Engineer: What surface does this nanobody cover on the target, a bacterial Nudix hydrolase domain-containing protein?

Target sequence: MTPFKLLTLENQLTDRWLNYYEAVYQNHEHQLIHYHFVSRQADLTVNTLKQPLKAAAVGIFCLNQDASQVLLVKQFRLPLNDYIYGSPAGLIDPGETVEQTIQREIQEETGYQHVTVQQIFKPSYSTPGITDGAITQAICVITDATPGKAHLEAAEALDAVWVDRQTAQSILDHEKVSGRTQLLLWQWINGGLTLPSF

Starting binder: QVQLVETGGGSVQAGDSLTLSCAASERNFSKLRMGWYRQVPGKEREPVAALGHSGSYTNYADSVEGRFTISRDNAKNTMYLRMSSLKPEDTAVYYCAARPKGSYIDEGFYWGQGTQVTVSS

A model of the two together, with the target as the first chain:
């Protein structure tokens, strides 16, 4: 038994990728609750709002082979009017698997060809009080022979940069960071991510 | 904003060839990740072929590999799908899709209006 019964769902404003919905629920006291949220799905209905968890995107936390450096992306975010640090990430194309997305995003953003997926987490919600968006987080290792200067220059051309633990700590202390990247950096800096020996 | 216009659809016989075109309104056409999708009424759109930005990355659905070829002409801002050895099961509406690389926003695919391909047995 759920605490709320969904009565109506209306798409009140459609942008190309974002849809502003009003949901009207009834609680156990028969009171109406009007709640607004945003979805990338333009055709949600009362019958389809509850659906199986499915990621729209992948976050990719990449380490170099000896786990001495992490690949971060410094990206301007329009809703923030500012740069933040995060991990490489991208939308899952229709018909694409999570592993295919990981390989494609790293190749396209950095030019690296040899990415080993260490772990793929179950999908999780980003900001469920505001949106139904979910992502799958992955931890990967780039195993190209050496991230040479040419590879680093390609990553920098996409605002991607390799940082060591000291620089990562400074970023955590002084810069804006996405929530998942913040926690993964904290874990990695403090020795909480264990990778196989190569 | 990216606008996409498909052309080249039509009715053909099994075994024939057909080439679809997708003209894009985009200054950085070579930076688009592009692809072809198709949809049979009552089913979800399915991927047919994909083409990476700037590079020669290509991917094909198993059902069309060896028969279809995706390509682009950056000078004409046009992507192509050359379809050979067409089968009745290739009958569908074909959609061009594109997404800019390195976008500072998380944009979804831009889609064309679609072009009908009908393959008679």
């Amino acid at each position: 038994m759920t605490p709320f019964k969904l009565l109506t769902l209306e798409n009140q404003l459609t942008d190309r990728w974002l849809n502003y919905y009003e949901a009207v629920y009834q609680n156990h006291e028969h009171q109406l609750i009007h709640y607004h949220f945003v979805s990338r799905q333009a055709d949600l209905t009362v019958n389809t709002l509850k659906q199986p968890l499915k990621a729209a995107a992948v976050g990719i936390f990449c380490l170099n082979q000896d786990a001495s450096q992490v690949l971060l992306v410094k990206q301007f975010r329009l809703p923030l009017n500012d740069y933040i640090y995060g991990s490489p990430a991208g939308l899952i194309d229709p018909g694409e698997t999570v592993e295919q997305t990981i390989q494609r995003e790293i190749q396209e953003e950095t030019g690296y060809q040899h990415v080993t997926v260490q772990q793929i987490f179950k999908p999780s919600y980003s900001t469920p009080g505001i949106t139904d968006g979910a992502i799958t987080q992955a931890i990967c290792v780039i195993t190209d022979a050496t991230p040479g200067k040419a590879h680093l220059e390609a990553a920098e051309a996409l605002d991607a940069v390799w940082v060591d633990r000291q620089t990562a700590q400074s970023i955590l202390d002084h810069e804006k960071v996405s929530g998942r990247t913040q926690l993964l950096l904290w874990q990695w800096i403090n020795g909480g991510l264990t990778l196989p020996s190569f | 904003q990216v606008q996409l216009v498909e052309t080249g659809g039509g009715s053909v016989q099994a075994g024939d060839s057909l080439t679809l075109s997708c003209a894009a309104s985009e200054r950085n056409f070579s930076k688009l990740r592009m692809g072809w999708y198709r949809q049979v009424p009552g089913k979800e759109r399915e991927p047919v072929a994909a083409l990476g930005h700037s590079g020669s990355y290509t991917n094909y659905a198993d059902s069309v590999e060896g028969r279809f070829t995706i390509s682009r002409d950056n000078a004409k801002n046009t992507m192509y799908l050359r379809m050979s050895s067409l089968k009745p099961e290739d009958t569908a509406v074909y959609y061009c899709a594109a997404r800019p690389k390195g976008s500072y926003i998380d944009e979804g695919f831009y889609w064309g209006q679609g072009t009908q391909v009908t393959v008679s047995s």

Analyst: The site spans helices, strands and loops, mixing charged side chains with hydrophobic patches. Every structure and binding outcome here is computed rather than measured. Numbering is sequential along each chain, without an antibody scheme.

Engineer: What does R99D do in the binder's CDR3 loop?

Analyst: The starting design has no reliable placement on the target, so its contacts, including those of Arg99, are unknown. The mutant ranks worse. It is also unplaced, leaving the cost of this charge reversal unexplained.

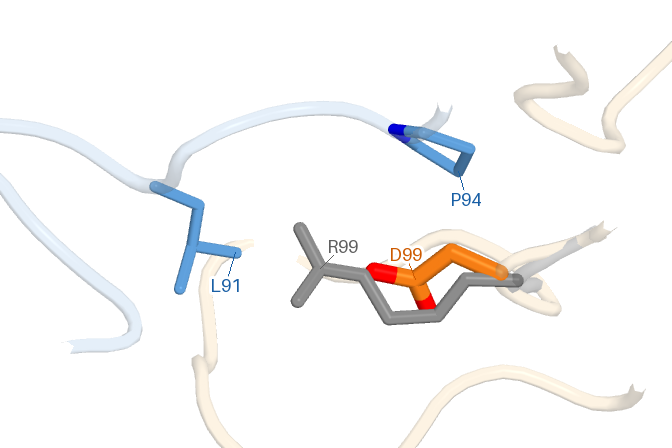
R99D near target Leu91 and Pro94, with the old binder overlaid on the new pose, the old side chain gray, the new one orange and target residues blue. In every panel, a dashed line is a polar contact in that particular model; the discussion ignores those that don't recur across predictions.

Engineer: And Y104E with E107S, both in CDR3?

Analyst: One trades a ring for an acid, the other an acid for a small hydroxyl. A weaker binder is expected. No dependable pose emerges to show which swap matters.

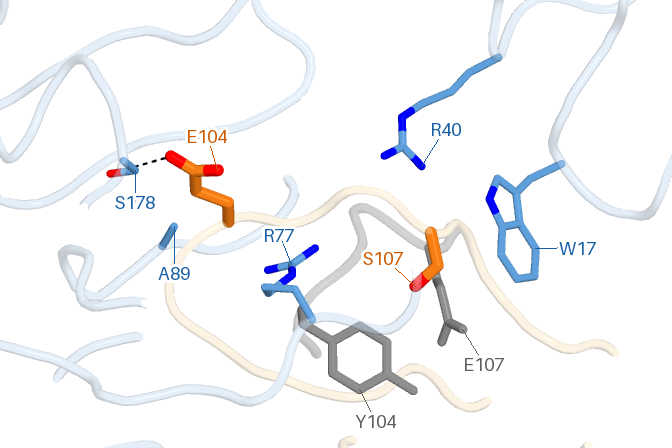
Y104E and E107S with target Trp17, Arg40 and Arg77, the old binder overlaid on the new pose.

Engineer: What about Y110E?

Analyst: This replaces a CDR3 tyrosine with glutamate. The ranking hardly moves and the pose stays uncertain, so the starting design remains the current lead.

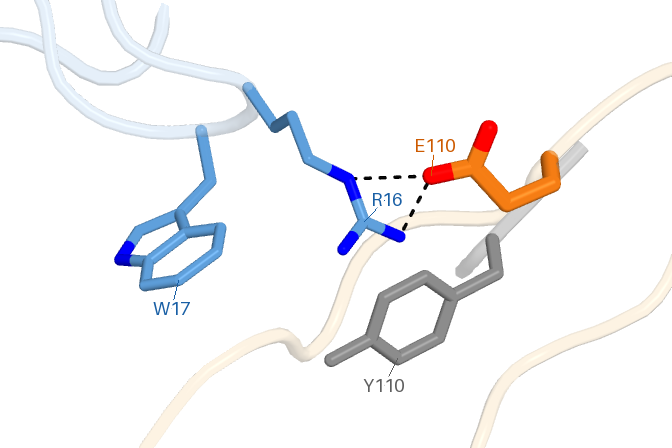
Y110E with target Arg16 and Trp17.

Engineer: How does G52L in CDR2 fare alongside E107Y in CDR3?

Analyst: Both add bulk, and the second removes a charge. Together they rank worse, with no trustworthy contacts to explain why.

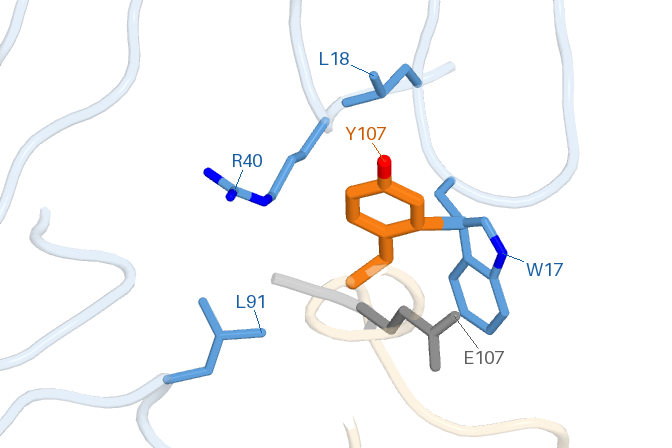
E107Y with target Trp17, Leu18, Arg40 and Leu91.

Engineer: And D106E with Y110W?

Analyst: These lengthen an acid and enlarge an aromatic ring in CDR3. The prediction is weaker binding. The mutant's placement is too uncertain to suggest a cause.

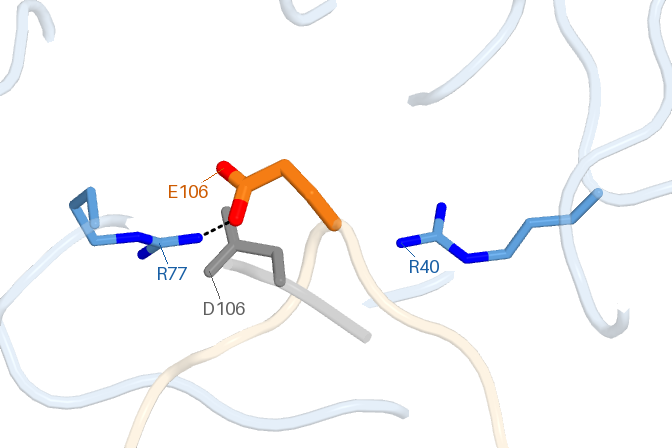
D106E with target Arg40 and Arg77, the old binder overlaid on the new pose.

Engineer: What about E107D alone?

Analyst: The CDR3 acid keeps its charge but loses a carbon. It ranks about level with the start, still lacks a settled pose, and is not kept.

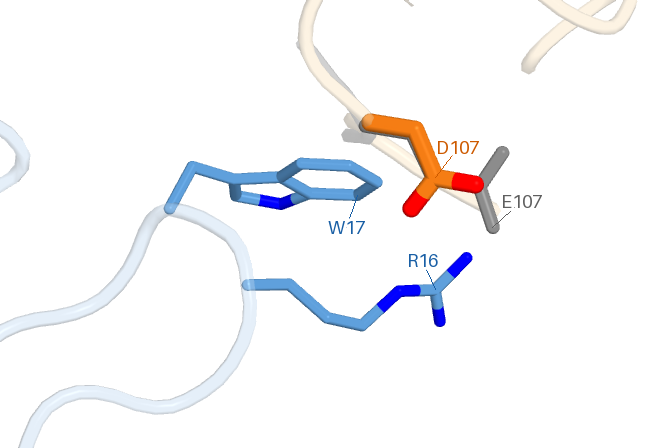
E107D with target Arg16 and Trp17.

Engineer: What happens with R33Y in CDR1?

Analyst: An arginine with unknown partners becomes aromatic, and the ranking is essentially unchanged. The tyrosine rests against target Asp93 and Pro94 and hydrogen-bonds to target Glu153. Those contacts bring no apparent advantage, so the binder keeps Arg33.

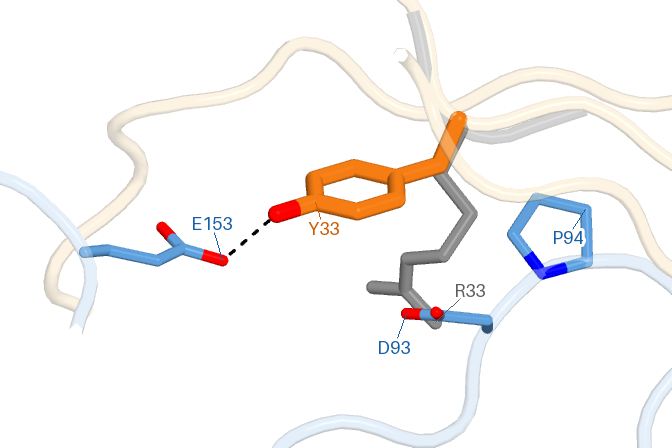
R33Y with target Asp93, Pro94 and Glu153, the old binder overlaid on the new pose.

Engineer: And G102R with S103D?

Analyst: Two small CDR3 residues without known contacts give way to opposite charges. This mutant ranks better and becomes the current lead. Binder Asp103 hydrogen-bonds through its backbone to target Gln75, while binder Arg102 finds no consistent partner. Replacing a flexible glycine may help organize the loop, but neither swap can be credited alone.

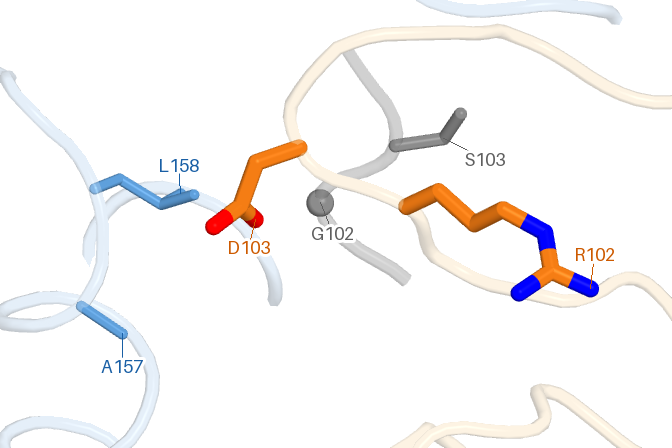
G102R and S103D with target Ala157 and Leu158.

Engineer: On that background, what do G52S and G55L do?

Analyst: In CDR2, Gly52 grazes target Glu108 and Gly55 has no lasting contact. The pair ranks worse, and the pose becomes unreliable. The loop may need glycine's small size or backbone freedom at one of these positions.

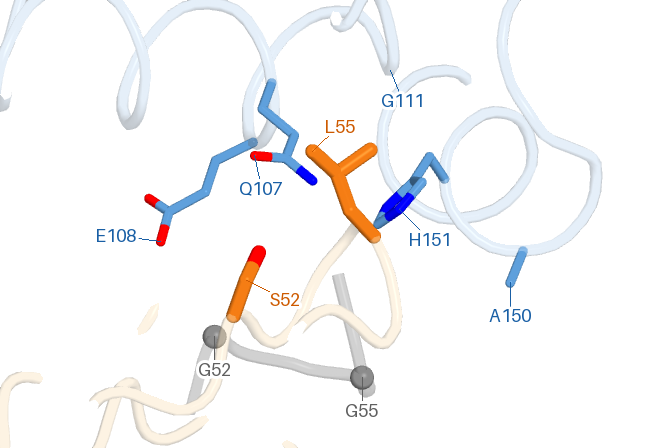
G52S and G55L overlaid on the earlier pose, with target Gln107, Glu108 and His151.

Engineer: How about Y57Q with D106E?

Analyst: CDR2's Tyr57 lies against target Arg104, Gln107 and Glu108, hydrogen-bonding to the last, while CDR3's Asp106 touches target Leu91. This mutant is expected to bind more weakly and has no clear placement. Glutamine probably cannot replace the ring's broad contact with the helix, though the longer acid may contribute.

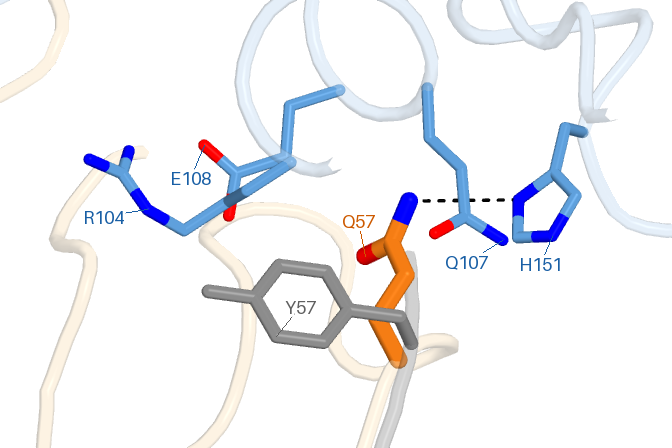
Y57Q with target Arg104, Gln107, Glu108 and His151.

Engineer: And S56N with I105M?

Analyst: CDR2's Ser56 brushes target Gln107, Glu108 and His151, and CDR3's Ile105 sits against target Leu78. The result is roughly a tie, so neither swap is kept. The asparagine hydrogen-bonds to the target's Gln107 backbone and contacts Glu108, but the methionine only skims Leu78. A gain and a loss may cancel.

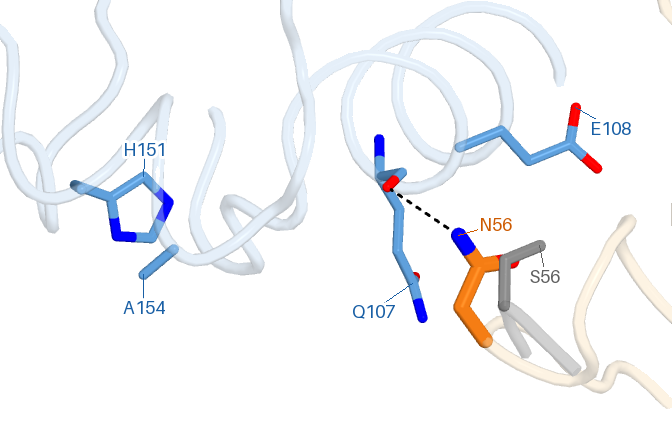
S56N with target Gln107, Glu108, His151 and Ala154.

Engineer: What about Y57M with F109Y?

Analyst: Binder Tyr57 covers the helix around target Glu108, and CDR3's Phe109 rests on target Asp93 and Pro94. The mutant ranks far worse, losing its defined pose. Flexible methionine may be a poor substitute for a flat ring, or the added hydroxyl at binder position 109 may fit badly.

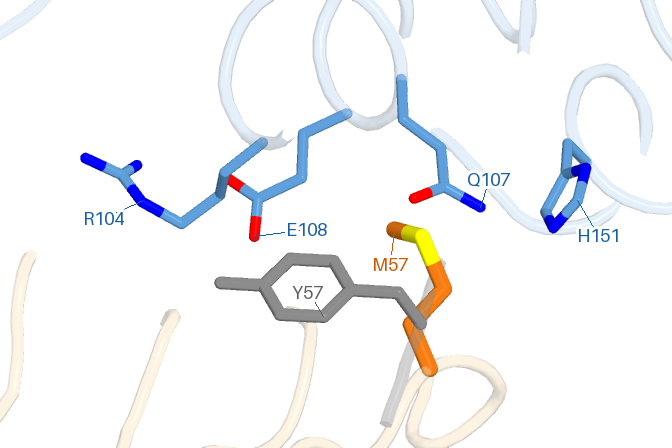
Y57M with target Arg104, Gln107, Glu108 and His151.

Engineer: And G52R with S56G?

Analyst: Both original CDR2 residues make only glancing contacts, including with target Glu108. A much weaker binder is expected, with no reliable pose. Arginine may crowd position 52, while a new glycine could loosen the loop.

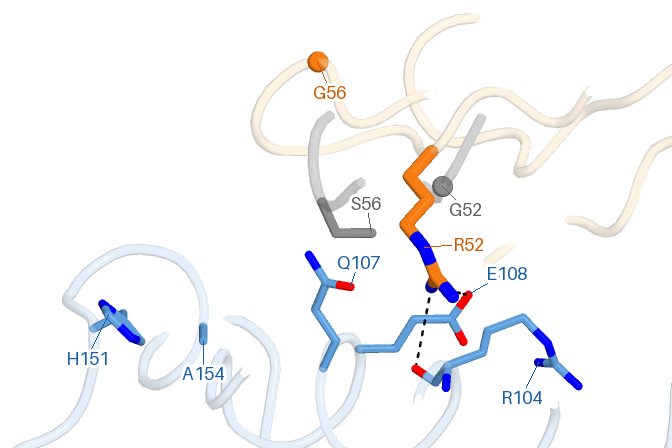
G52R and S56G with target Arg104, Gln107 and Glu108.

Engineer: What do S54T and S56R do?

Analyst: In CDR2, Ser54 has no stable partner, and Ser56 lightly touches target Gln107, Glu108 and His151. This pair ranks far better and joins the current lead.

Binder Thr54 nestles against target Glu108, hydrogen-bonding to it through both backbone and side chain. Binder Arg56 bonds to the backbones of target Gln107 and Glu108, uses its own backbone to bond to Glu108, and lies against target Gly111. Binder Tyr57 gains contact with target Gln103 and a backbone bond to Glu108, while binder His53 loses its packing against that glutamate. Surrounding an acid with hydrogen-bond donors plausibly explains the gain, though each swap's share is unknown.

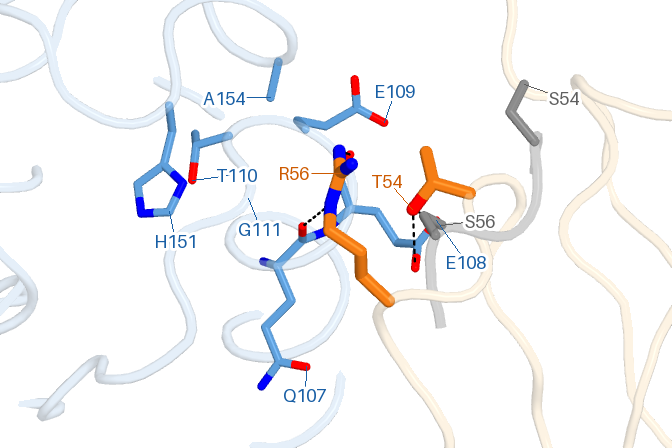
S54T and S56R with target Gln107, Glu108 and Gly111.

Engineer: How does Y57V with F109Y fare?

Analyst: Binder Tyr57 now spans target Gln103, Arg104, Gln107 and Glu108, and binder Phe109 still meets target Asp93 and Pro94. Predicted binding is far weaker, and the placement becomes uncertain. Valine is probably too short to cover that helix face, but F109Y could again share the blame.

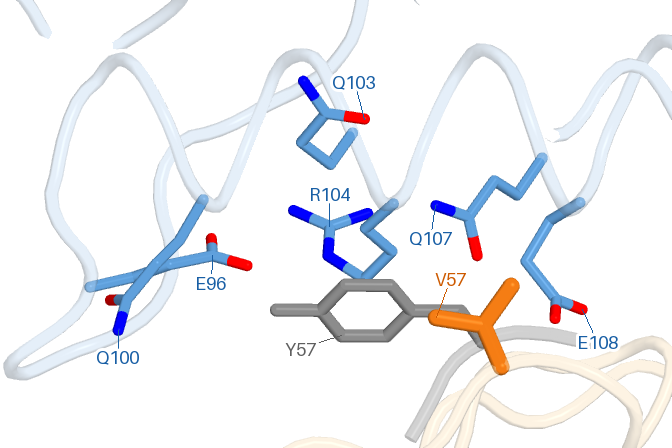
Y57V overlaid on the earlier pose, with target Gln103, Arg104, Gln107 and Glu108.

Engineer: And G108S in CDR3?

Analyst: Binder Gly108 just reaches target Trp17. The mutant is expected to be a stronger binder and becomes the current lead. The serine only grazes target Arg16 and Trp17, but its neighbors change. Binder Asp106 gains a salt bridge to target Arg16, binder Glu107 gains a hydrogen bond to target Trp17, and binder Tyr104 trades contact with target Leu78 for Gln75. Serine may act indirectly, favoring a loop shape that presents those side chains.

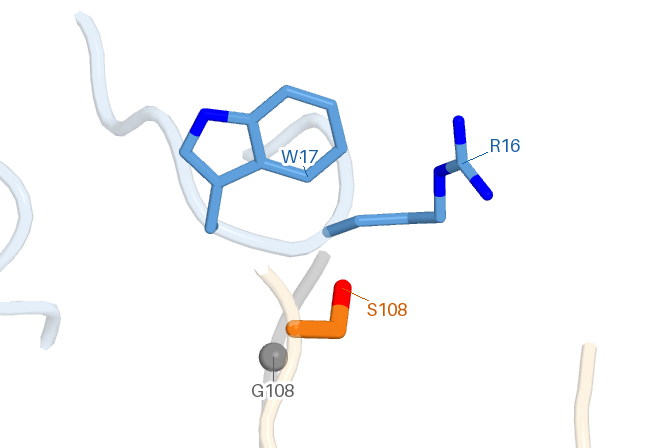
G108S with target Arg16 and Trp17.

Engineer: Which design is best overall?

Analyst: The one carrying S54T, S56R, G102R, S103D and G108S. It ranks far better than the start and has a confidently predicted interface.

Its sequence: QVQLVETGGGSVQAGDSLTLSCAASERNFSKLRMGWYRQVPGKEREPVAALGHTGRYTNYADSVEGRFTISRDNAKNTMYLRMSSLKPEDTAVYYCAARPKRDYIDESFYWGQGTQVTVSS

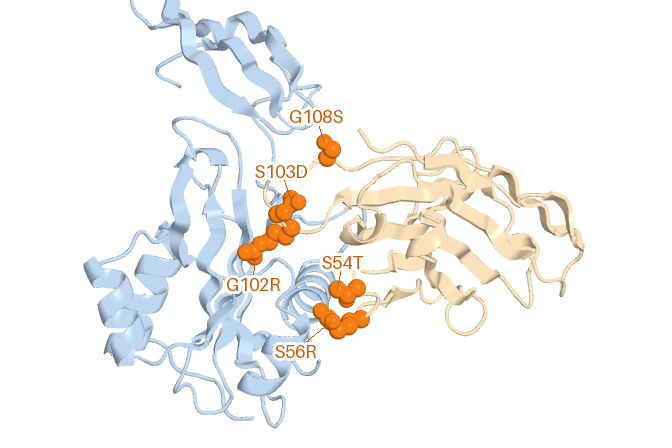
The whole final complex, with the target pale blue, the binder pale orange and side chains that differ from the start as orange spheres.

Engineer: So what does this target want from a binder?

Analyst: At the helix bearing target Glu108, the predictions favor a CDR2 rich in hydrogen-bond donors, with threonine at 54, arginine at 56 and tyrosine's broad ring at 57.

Elsewhere they favor matched charges. Binder Arg33 pairs with target Asp93 and Glu105, despite nearby target Arg104, and binder Arg99 also pairs with Asp93. The binder's acids Asp106 and Glu107 meet target Arg16 and Arg40 respectively, with serine preferred over glycine at binder position 108. Binder Arg102 now bonds to the backbone of target Ala89.

Aromatic rings supply much of the modelled packing: binder Tyr37, Phe109 and Trp111 gather around target Pro94, and binder Tyr104 lies against target Gln75 and Arg77.

The predictions disfavor reversing the binder's charge at 99. They also disfavor mutants that enlarge binder Gly52, replace Tyr57, or carry D106E or F109Y, although those swaps always come paired with another, so their individual costs remain uncertain.